Nanobody variants against the BAH domain of DNA (cytosine-5)-methyltransferase 3

The target is the BAH domain of Arabidopsis thaliana DNA (cytosine-5)-methyltransferase 3.

Target sequence: IKYSVGDFVYQIPNYLSKDRGKRRPVFKYGRNVGLRAFVVCQILDIVDLKEPKKGNTTSFEVKVRRFYRPDDVSAEEAYASDIQEVYYSEDTYILPPEAIKGKCEVMKKTDMPLCREYPILDHVYFCDRFYDSSNGCLKKLP

Starting nanobody, numbered sequentially along the chain: QVQLVESGGGLVQAGGSLRLSCAASGFTVSDYSMAWFRRAPGKEREFVAYIGWGSGSTEYTDSVKGRFTISRDHAKNTVSLQMNSLRPEDTAVYYCAKFSPSGPFIYLYWGQGTRVTVSA

Here is the predicted structure of the unmutated complex.
């Protein structure tokens, strides 16, 4: 599978940034099953390593921007929001290639009528809001 | 330069079949998710069929399930829509679309469309 900068990808839920160390729960608020448990991210950069890490068969790391799911924010949001909605954030971090499992798509809600009229495509998400993780609040997209 | 050119539309009687083709240039079709949309007279564009990047899962709007099949041909760099058991309500301009990253979101890049008319 080939990944490029700008791609939207799933991150395996148990990977954490080195600087914060804590494991996130796999199921926070009840709808996180299968691929719904995975974190949605966008690849911002792919960084070649001069000396690959021990045990790693690839020599690169991936910088990502995280999107948040309603289930990540609160039970109220999880209940009230569409299961295919994700929230934009400014949270970025580095992942090894093994933390990434496949591609998905994130579209701005105003640009995609698919979310309004038809069955949700399993790997296509829409985004209408910004999640400020530092303050724990949702805002309108800028 | 990215380009999508649809073909294969035309006039067909209800119950008939058509195969639409979308010729892509400037990118490899299997590297991106692709879709077909349609616009009936006086209506907004609506989703018809989707194929995910790579070995690609497929999805269809309910009204075409079992009748339409989306596929890719890597050698020809095309996406096709096989439409069987056509009905008058399938009459529309059909558009091929590429899921293109642009900044923080996916943007749909559209072809010019091909007209399908299904007579009773």
């Amino acid at each position: 599978i080939k990944y490029s900068v700008g791609d939207f990808v799933y991150q395996i839920p148990n990977y954490l940034s080195k600087d914060r160390g804590k494991r996130r729960p796999v199921f926070k608020y009840g709808r996180n099953v299968g691929l719904r448990a995975f974190v949605v991210c966008q690849i911002l950069d792919i960084v070649d390593l001069k000396e690959p890490k021990k045990g790693n068969t690839t020599s690169f790391e991936v910088k990502v921007r995280r999107f948040y799911r309603p289930d990540d924010v609160s039970a109220e949001e999880a209940y009230a929001s569409d299961i295919q909605e994700v929230y934009y954030s400014e949270d970025t971090y580095i992942l090894p290639p093994e933390a990434i499992k496949g591609k998905c798509e994130v579209m701005k809600k105003t640009d995609m009528p698919l979310c309004r009229e038809y069955p949700i495509l399993d790997h296509v998400y829409f985004c209408d809001r910004f999640y400020d993780s530092s303050n724990g609040c949702l805002k309108k997209l800028p | 330069q990215v380009q999508l050119v649809e073909s294969g539309g035309g006039l067909v009687q209800a119950g008939g079949s058509l195969r639409l083709s979308c010729a892509a240039s400037g990118f490899t079709v299997s590297d991106y998710s692709m879709a077909w949309f349609r616009r009936a007279p006086g209506k907004e564009r609506e989703f018809v069929a989707y194929i995910g990047w790579g070995s690609g899962s497929t999805e269809y709007t309910d009204s075409v399930k079992g009748r339409f099949t989306i596929s890719r041909d890597h050698a020809k760099n095309t996406v096709s829509l096989q439409m069987n058991s056509l009905r008058p309500e399938d009459t529309a301009v059909y558009y091929c679309a590429k899921f293109s990253p642009s900044g923080p979101f996916i943007y749909l890049y559209w072809g010019q469309g091909t007209r399908v008319t299904v007579s009773a």

All structures and binding effects described here come from computation rather than measurement.

What P101K does to predicted binding is weaken it. In the binder's CDR3, Pro101 rests against target Gly6. Lysine keeps that contact and adds a salt bridge to target Asp7 and a hydrogen bond to the Val5 backbone, but binder Trp53 loses its hydrogen bond to target Lys103. Proline's hold on the loop's shape may be worth more than the new polar contacts. The starting design remains the parent sequence.

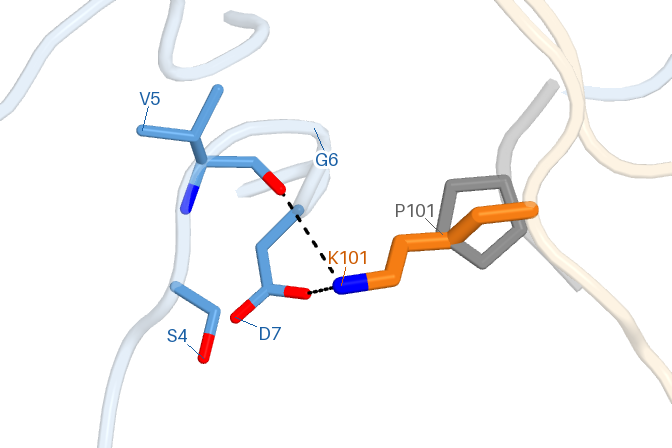
P101K is shown with the old side chain in gray, the new one in orange, and target Ser4, Val5, Gly6 and Asp7 in blue. Throughout, dashed lines are the polar contacts of just the one model drawn; the text counts only contacts that most of the models share.

If the binder is given I106W, it will likely bind the target far worse. Ile106 in CDR3 lies against target Phe8, Glu105, Val106 and Met107, and its backbone hydrogen bonds to that of Val106. The mutant cannot be placed reliably on the target, so there are no new contacts to compare. An indole may simply be too bulky where the two backbones run so close.

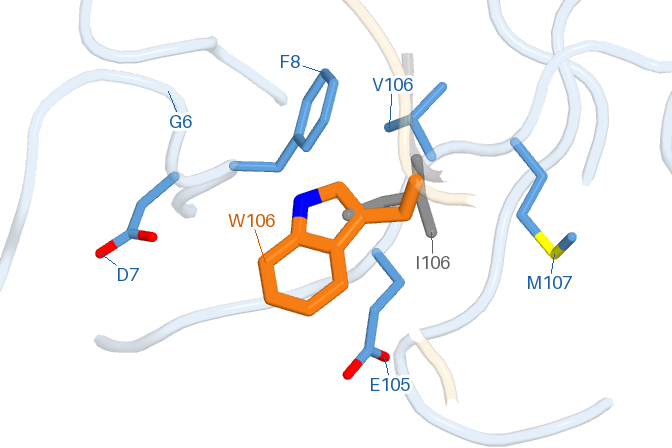
I106W is shown near target Phe8, Glu105, Val106 and Met107.

For I106T with Y107K, the model expects binding to rise. Binder Thr106 gives up target Phe8 but preserves the backbone pairing, and adds hydrogen bonds to target Glu105 and the Val106 backbone. Next to it, Lys107 forms a salt bridge with target Asp111, where tyrosine had no lasting partner. Both substitutions offer polar groups to acidic residues, and this mutant alone cannot divide the credit. Both enter the parent sequence.

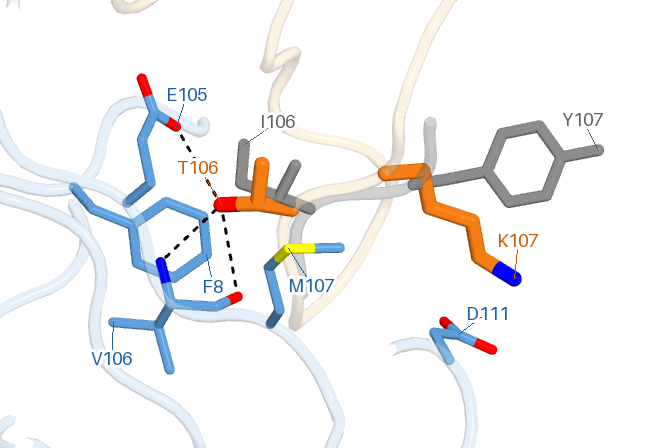
I106T and Y107K are shown with target Phe8, Glu105, Val106, Met107 and Asp111.

Together, P101H and T106M weaken predicted binding greatly. Binder His101 hydrogen bonds to target Gly6 and Asp7 but lacks proline's contact with Phe8. Binder Met106 reaches Phe8 and keeps the backbone pairing, yet loses threonine's extra hydrogen bonds and its contact with target Met107. A looser loop, the missing hydroxyl or both could be responsible.

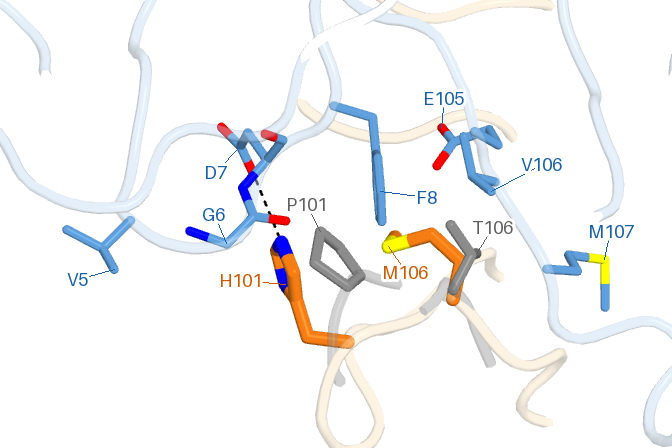
P101H and T106M are shown with target Gly6, Asp7, Phe8, Glu105, Val106 and Met107.

Given P104G and K107Y, the binder will likely bind about as well as the parent sequence, which stays unchanged. CDR3 position 104 only grazes the target around Gln42 and Tyr88, as either proline or glycine. Restoring binder Tyr107 removes the salt bridge to target Asp111 with no evident net cost, hinting that Thr106 mattered more in the earlier pair.

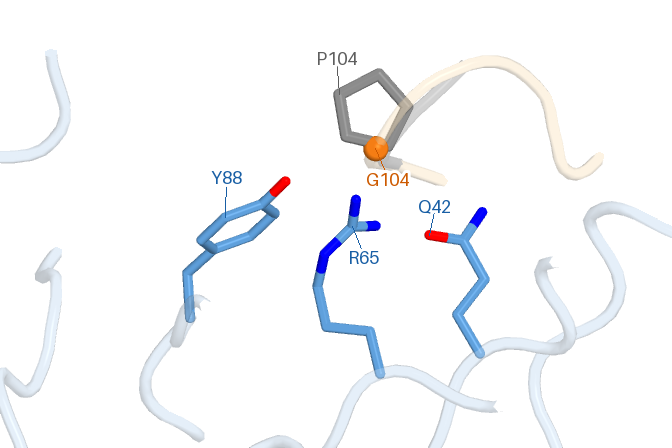
P104G is shown beside target Gln42, Arg65 and Tyr88.

For P104W with K107H, the model expects binding to hold. Binder Trp104 reaches target Tyr88 and Pro142, His107 lacks the salt bridge to target Asp111, and the nanobody shifts on the surface. The added packing may offset a loss, or neither position may matter much. Neither substitution is kept.

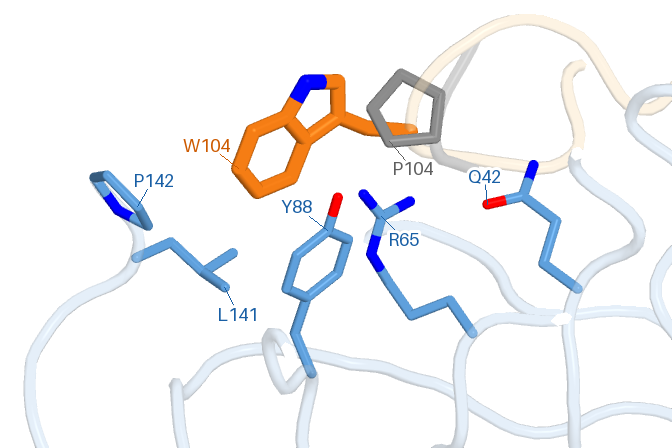
P104W is shown near target Tyr88, Leu141 and Pro142.

The predicted effect of G52R is to strengthen binding slightly. Gly52 in CDR2 has no consistent contact, whereas arginine lies against target His123 and hydrogen bonds to the Lys103 backbone. Meanwhile, binder Trp53 loses His123, and binder Tyr50 and Ser57 lose hydrogen bonds to target Asp122, a trade that may explain why the gain is small. Arg52 joins the parent sequence.

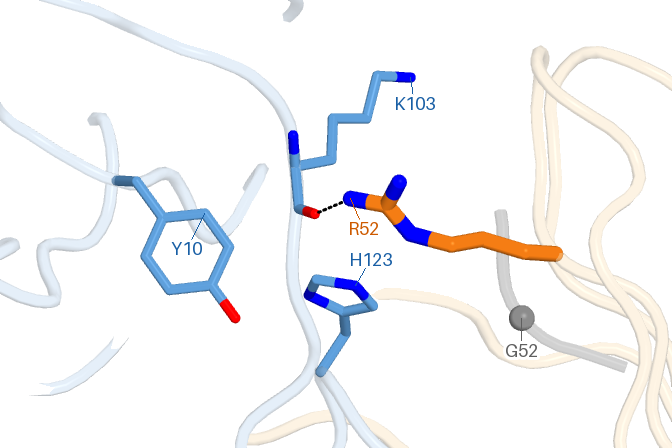
G52R is shown with target Tyr10, Lys103 and His123.

With P104G alone, the binder will likely bind no differently. Glycine, like proline, only skims target Phe8, Gln42, Arg65, Phe67 and Tyr88. This proline's ring therefore seems dispensable for both packing and loop shape, though it stays in the parent sequence.

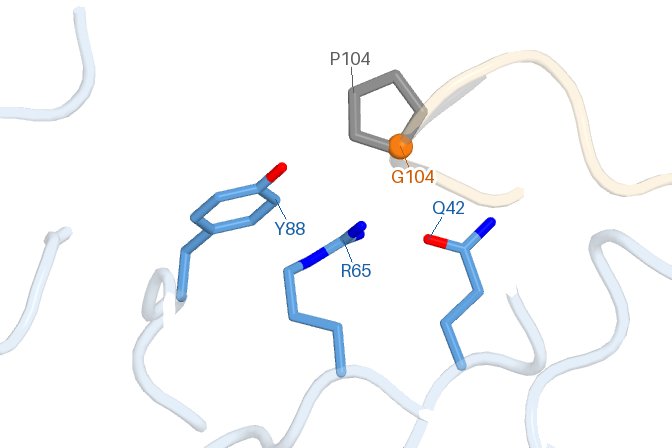
P104G is shown with target Gln42, Arg65 and Tyr88.

For F99W with F105Y, both in CDR3, the model expects binding to fall. Binder Trp99 retains target Glu105, Met107 and Val124 and extends to Pro113 and Leu121. Binder Tyr105 keeps target Lys108 and Cys127 and picks up Met107, but loses Tyr88 and Leu141. The hydroxyl may suit that largely nonpolar patch poorly, or the larger ring at 99 may displace the loop; the two effects cannot be separated here.

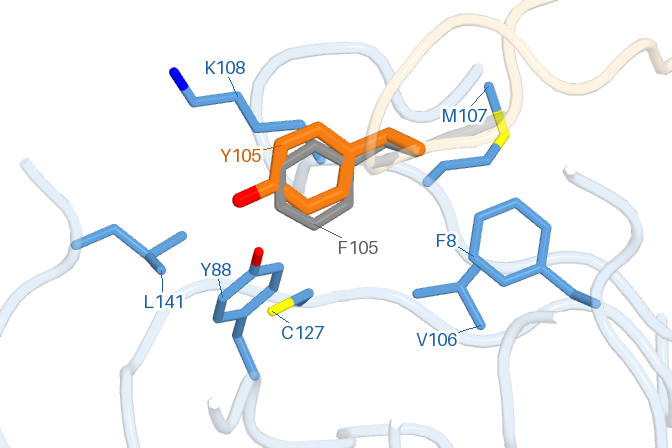
F105Y is shown among target Tyr88, Met107, Lys108, Cys127 and Leu141.

L108Y leaves predicted binding about as it is. Leu108, near the end of CDR3, touches target Met107, and tyrosine adds Pro113 without altering contacts elsewhere. There appears to be room for a ring but little reward for it, so leucine stays.

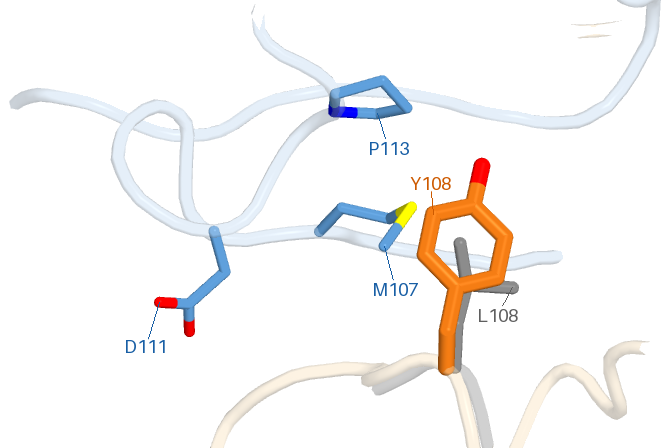
L108Y is shown beside target Met107, Asp111 and Pro113.

If the binder is given F99Y, it will likely bind slightly better. Its Tyr99 meets the same target residues as phenylalanine, namely Glu105, Met107 and Val124, while binder Pro101 regains target Phe8. A hydroxyl may be comfortable at this partly polar spot, but no new hydrogen bond appears and the contacts do not clearly explain the gain. Tyr99 is carried forward.

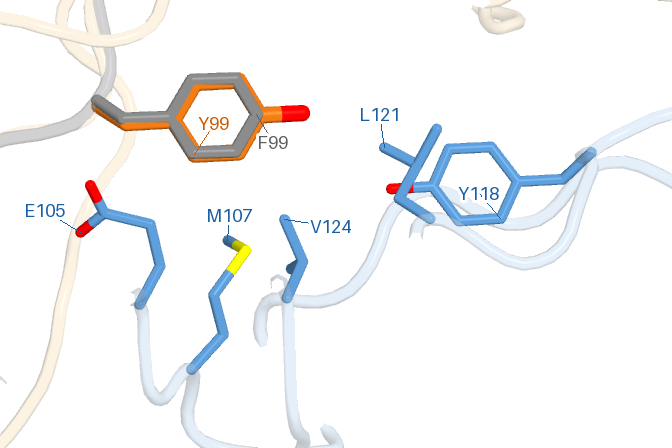
F99Y is shown with target Glu105, Met107, Tyr118, Leu121 and Val124.

For R52N with P104S, binding is expected to fall. Binder Asn52 still touches target His123 but loses the hydrogen bond to the Lys103 backbone, and binder Asp31 also loses its bond to Lys103. Ser104 makes the same glancing contacts as proline. Since position 104 has tolerated other residues, the shorter side chain at 52 is the likelier cause, though it is not isolated.

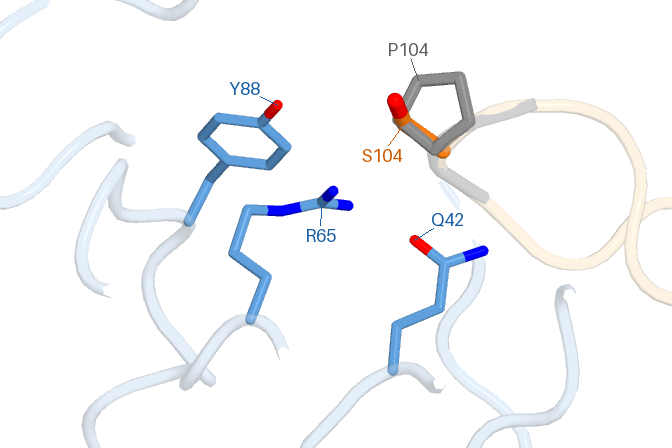
P104S is shown near target Gln42, Arg65 and Tyr88.

What S33T does to modelled binding is leave it essentially unchanged. In CDR1, serine and threonine both merely brush target Glu105, so the added methyl group seems to find nothing to grip. The parent sequence keeps Ser33.

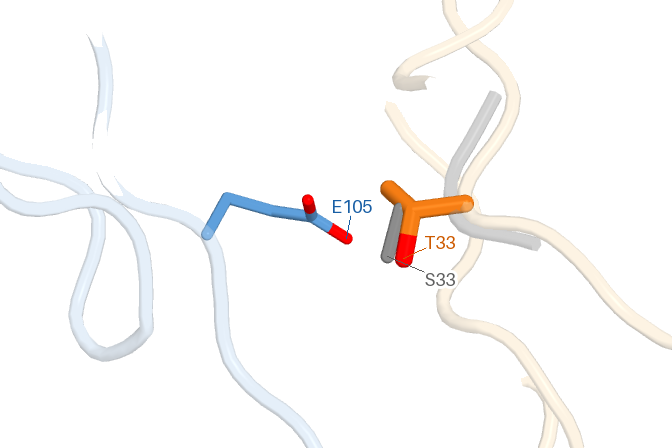
S33T is shown beside target Glu105.

A binder given F105R and T106V will likely bind far worse. Its Arg105 gains a salt bridge to target Asp128 and a hydrogen bond to the Cys127 backbone, but loses Tyr88. Valine at binder position 106 keeps the backbone pairing but, lacking a hydroxyl, drops threonine's extra hydrogen bonds to target Glu105 and Val106. The nanobody also shifts position. The new polar contacts apparently cannot make up for losing the ring and the hydroxyl together.

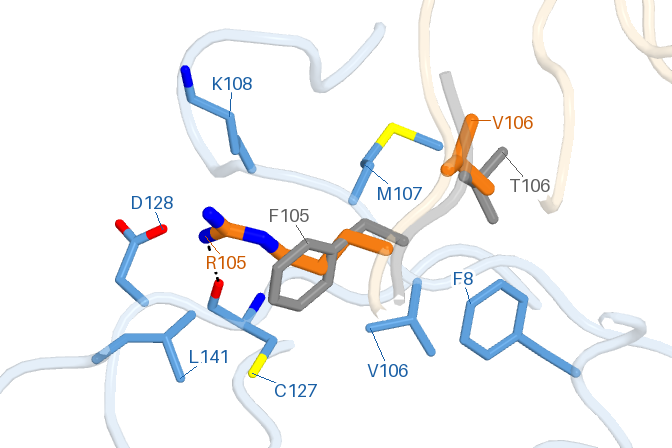
F105R and T106V are shown with target Val106, Met107, Lys108, Cys127, Asp128 and Leu141.

For P101N, the model expects binding to fall. Binder Asn101 keeps target Phe8 but loses Gly6, and the hydrogen bond from binder Asp31 to target Lys103 disappears. Every mutant replacing this proline has fared worse, even those adding hydrogen bonds, which suggests that its rigid ring helps position CDR3.

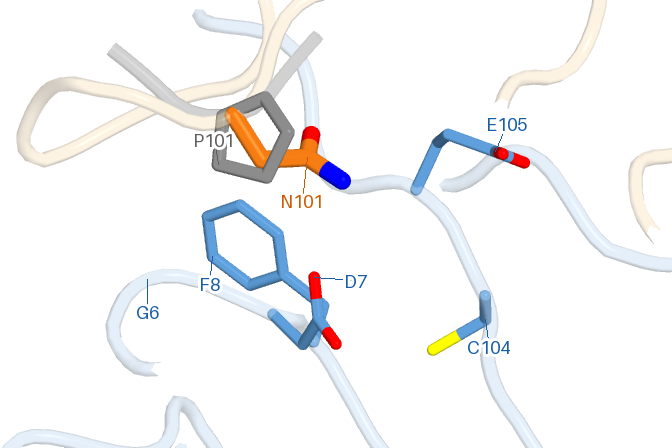
P101N is shown near target Gly6, Asp7 and Phe8.

R52L probably weakens predicted binding, though the result is uncertain. Like asparagine, binder Leu52 keeps contact with target His123 without bonding to the Lys103 backbone, and the bond from binder Asp31 is lost again. This fits the idea that arginine helps by carrying a hydrogen bond donor on a long side chain. Arg52 stays.

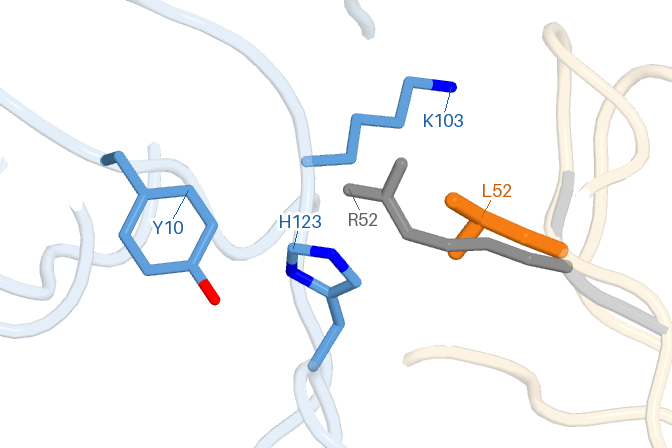
R52L is shown with target Tyr10, Lys103 and His123.

The best design of the series carries G52R, F99Y, I106T and Y107K. It is predicted to bind far better than the starting nanobody, and its interface is modelled with confidence.

Final sequence: QVQLVESGGGLVQAGGSLRLSCAASGFTVSDYSMAWFRRAPGKEREFVAYIRWGSGSTEYTDSVKGRFTISRDHAKNTVSLQMNSLRPEDTAVYYCAKYSPSGPFTKLYWGQGTRVTVSA

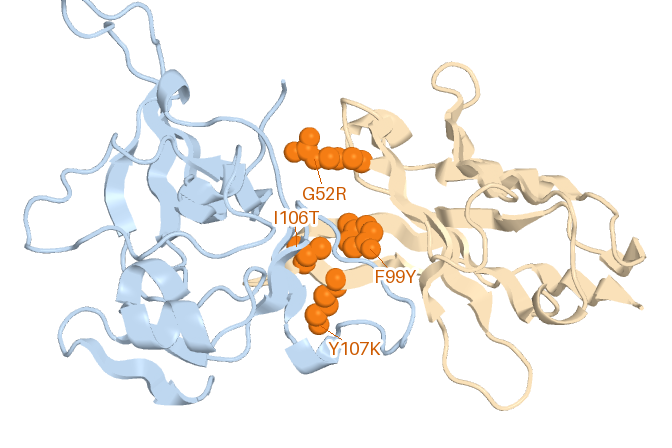
The final complex is shown with the target in pale blue, the binder in pale orange, and the side chains that differ from the start as orange spheres.

The predictions favor a binder whose CDR3 runs closely along the target strand from Glu105 to Lys108. On the binder, that means a small, hydrogen-bonding threonine at 106, phenylalanine at 105 against target Tyr88, Cys127 and Leu141, proline at 101 against target Gly6 and Phe8, and an aromatic ring at 99, with tyrosine slightly ahead of phenylalanine. In CDR2, they modestly favor arginine at 52, which joins Trp53 in bonding to the backbone of target Lys103. Binder Phe37, Phe47 and Tyr50 cover a largely nonpolar surface including target Pro113, Tyr118, Leu121 and Val124, although these three and Trp53 were never varied.

Binder positions 33, 104, 107 and 108 appear more forgiving, and the salt bridge from Lys107 seems optional. The predictions argue against bulky residues at 106, replacing Pro101 and probably shortening Arg52. They also discourage polar or charged replacements for Phe105, though these were tried only alongside other substitutions. On this surface, an added salt bridge or hydrogen bond is not enough to improve predicted binding when it comes at the expense of the CDR3 residues that already fit.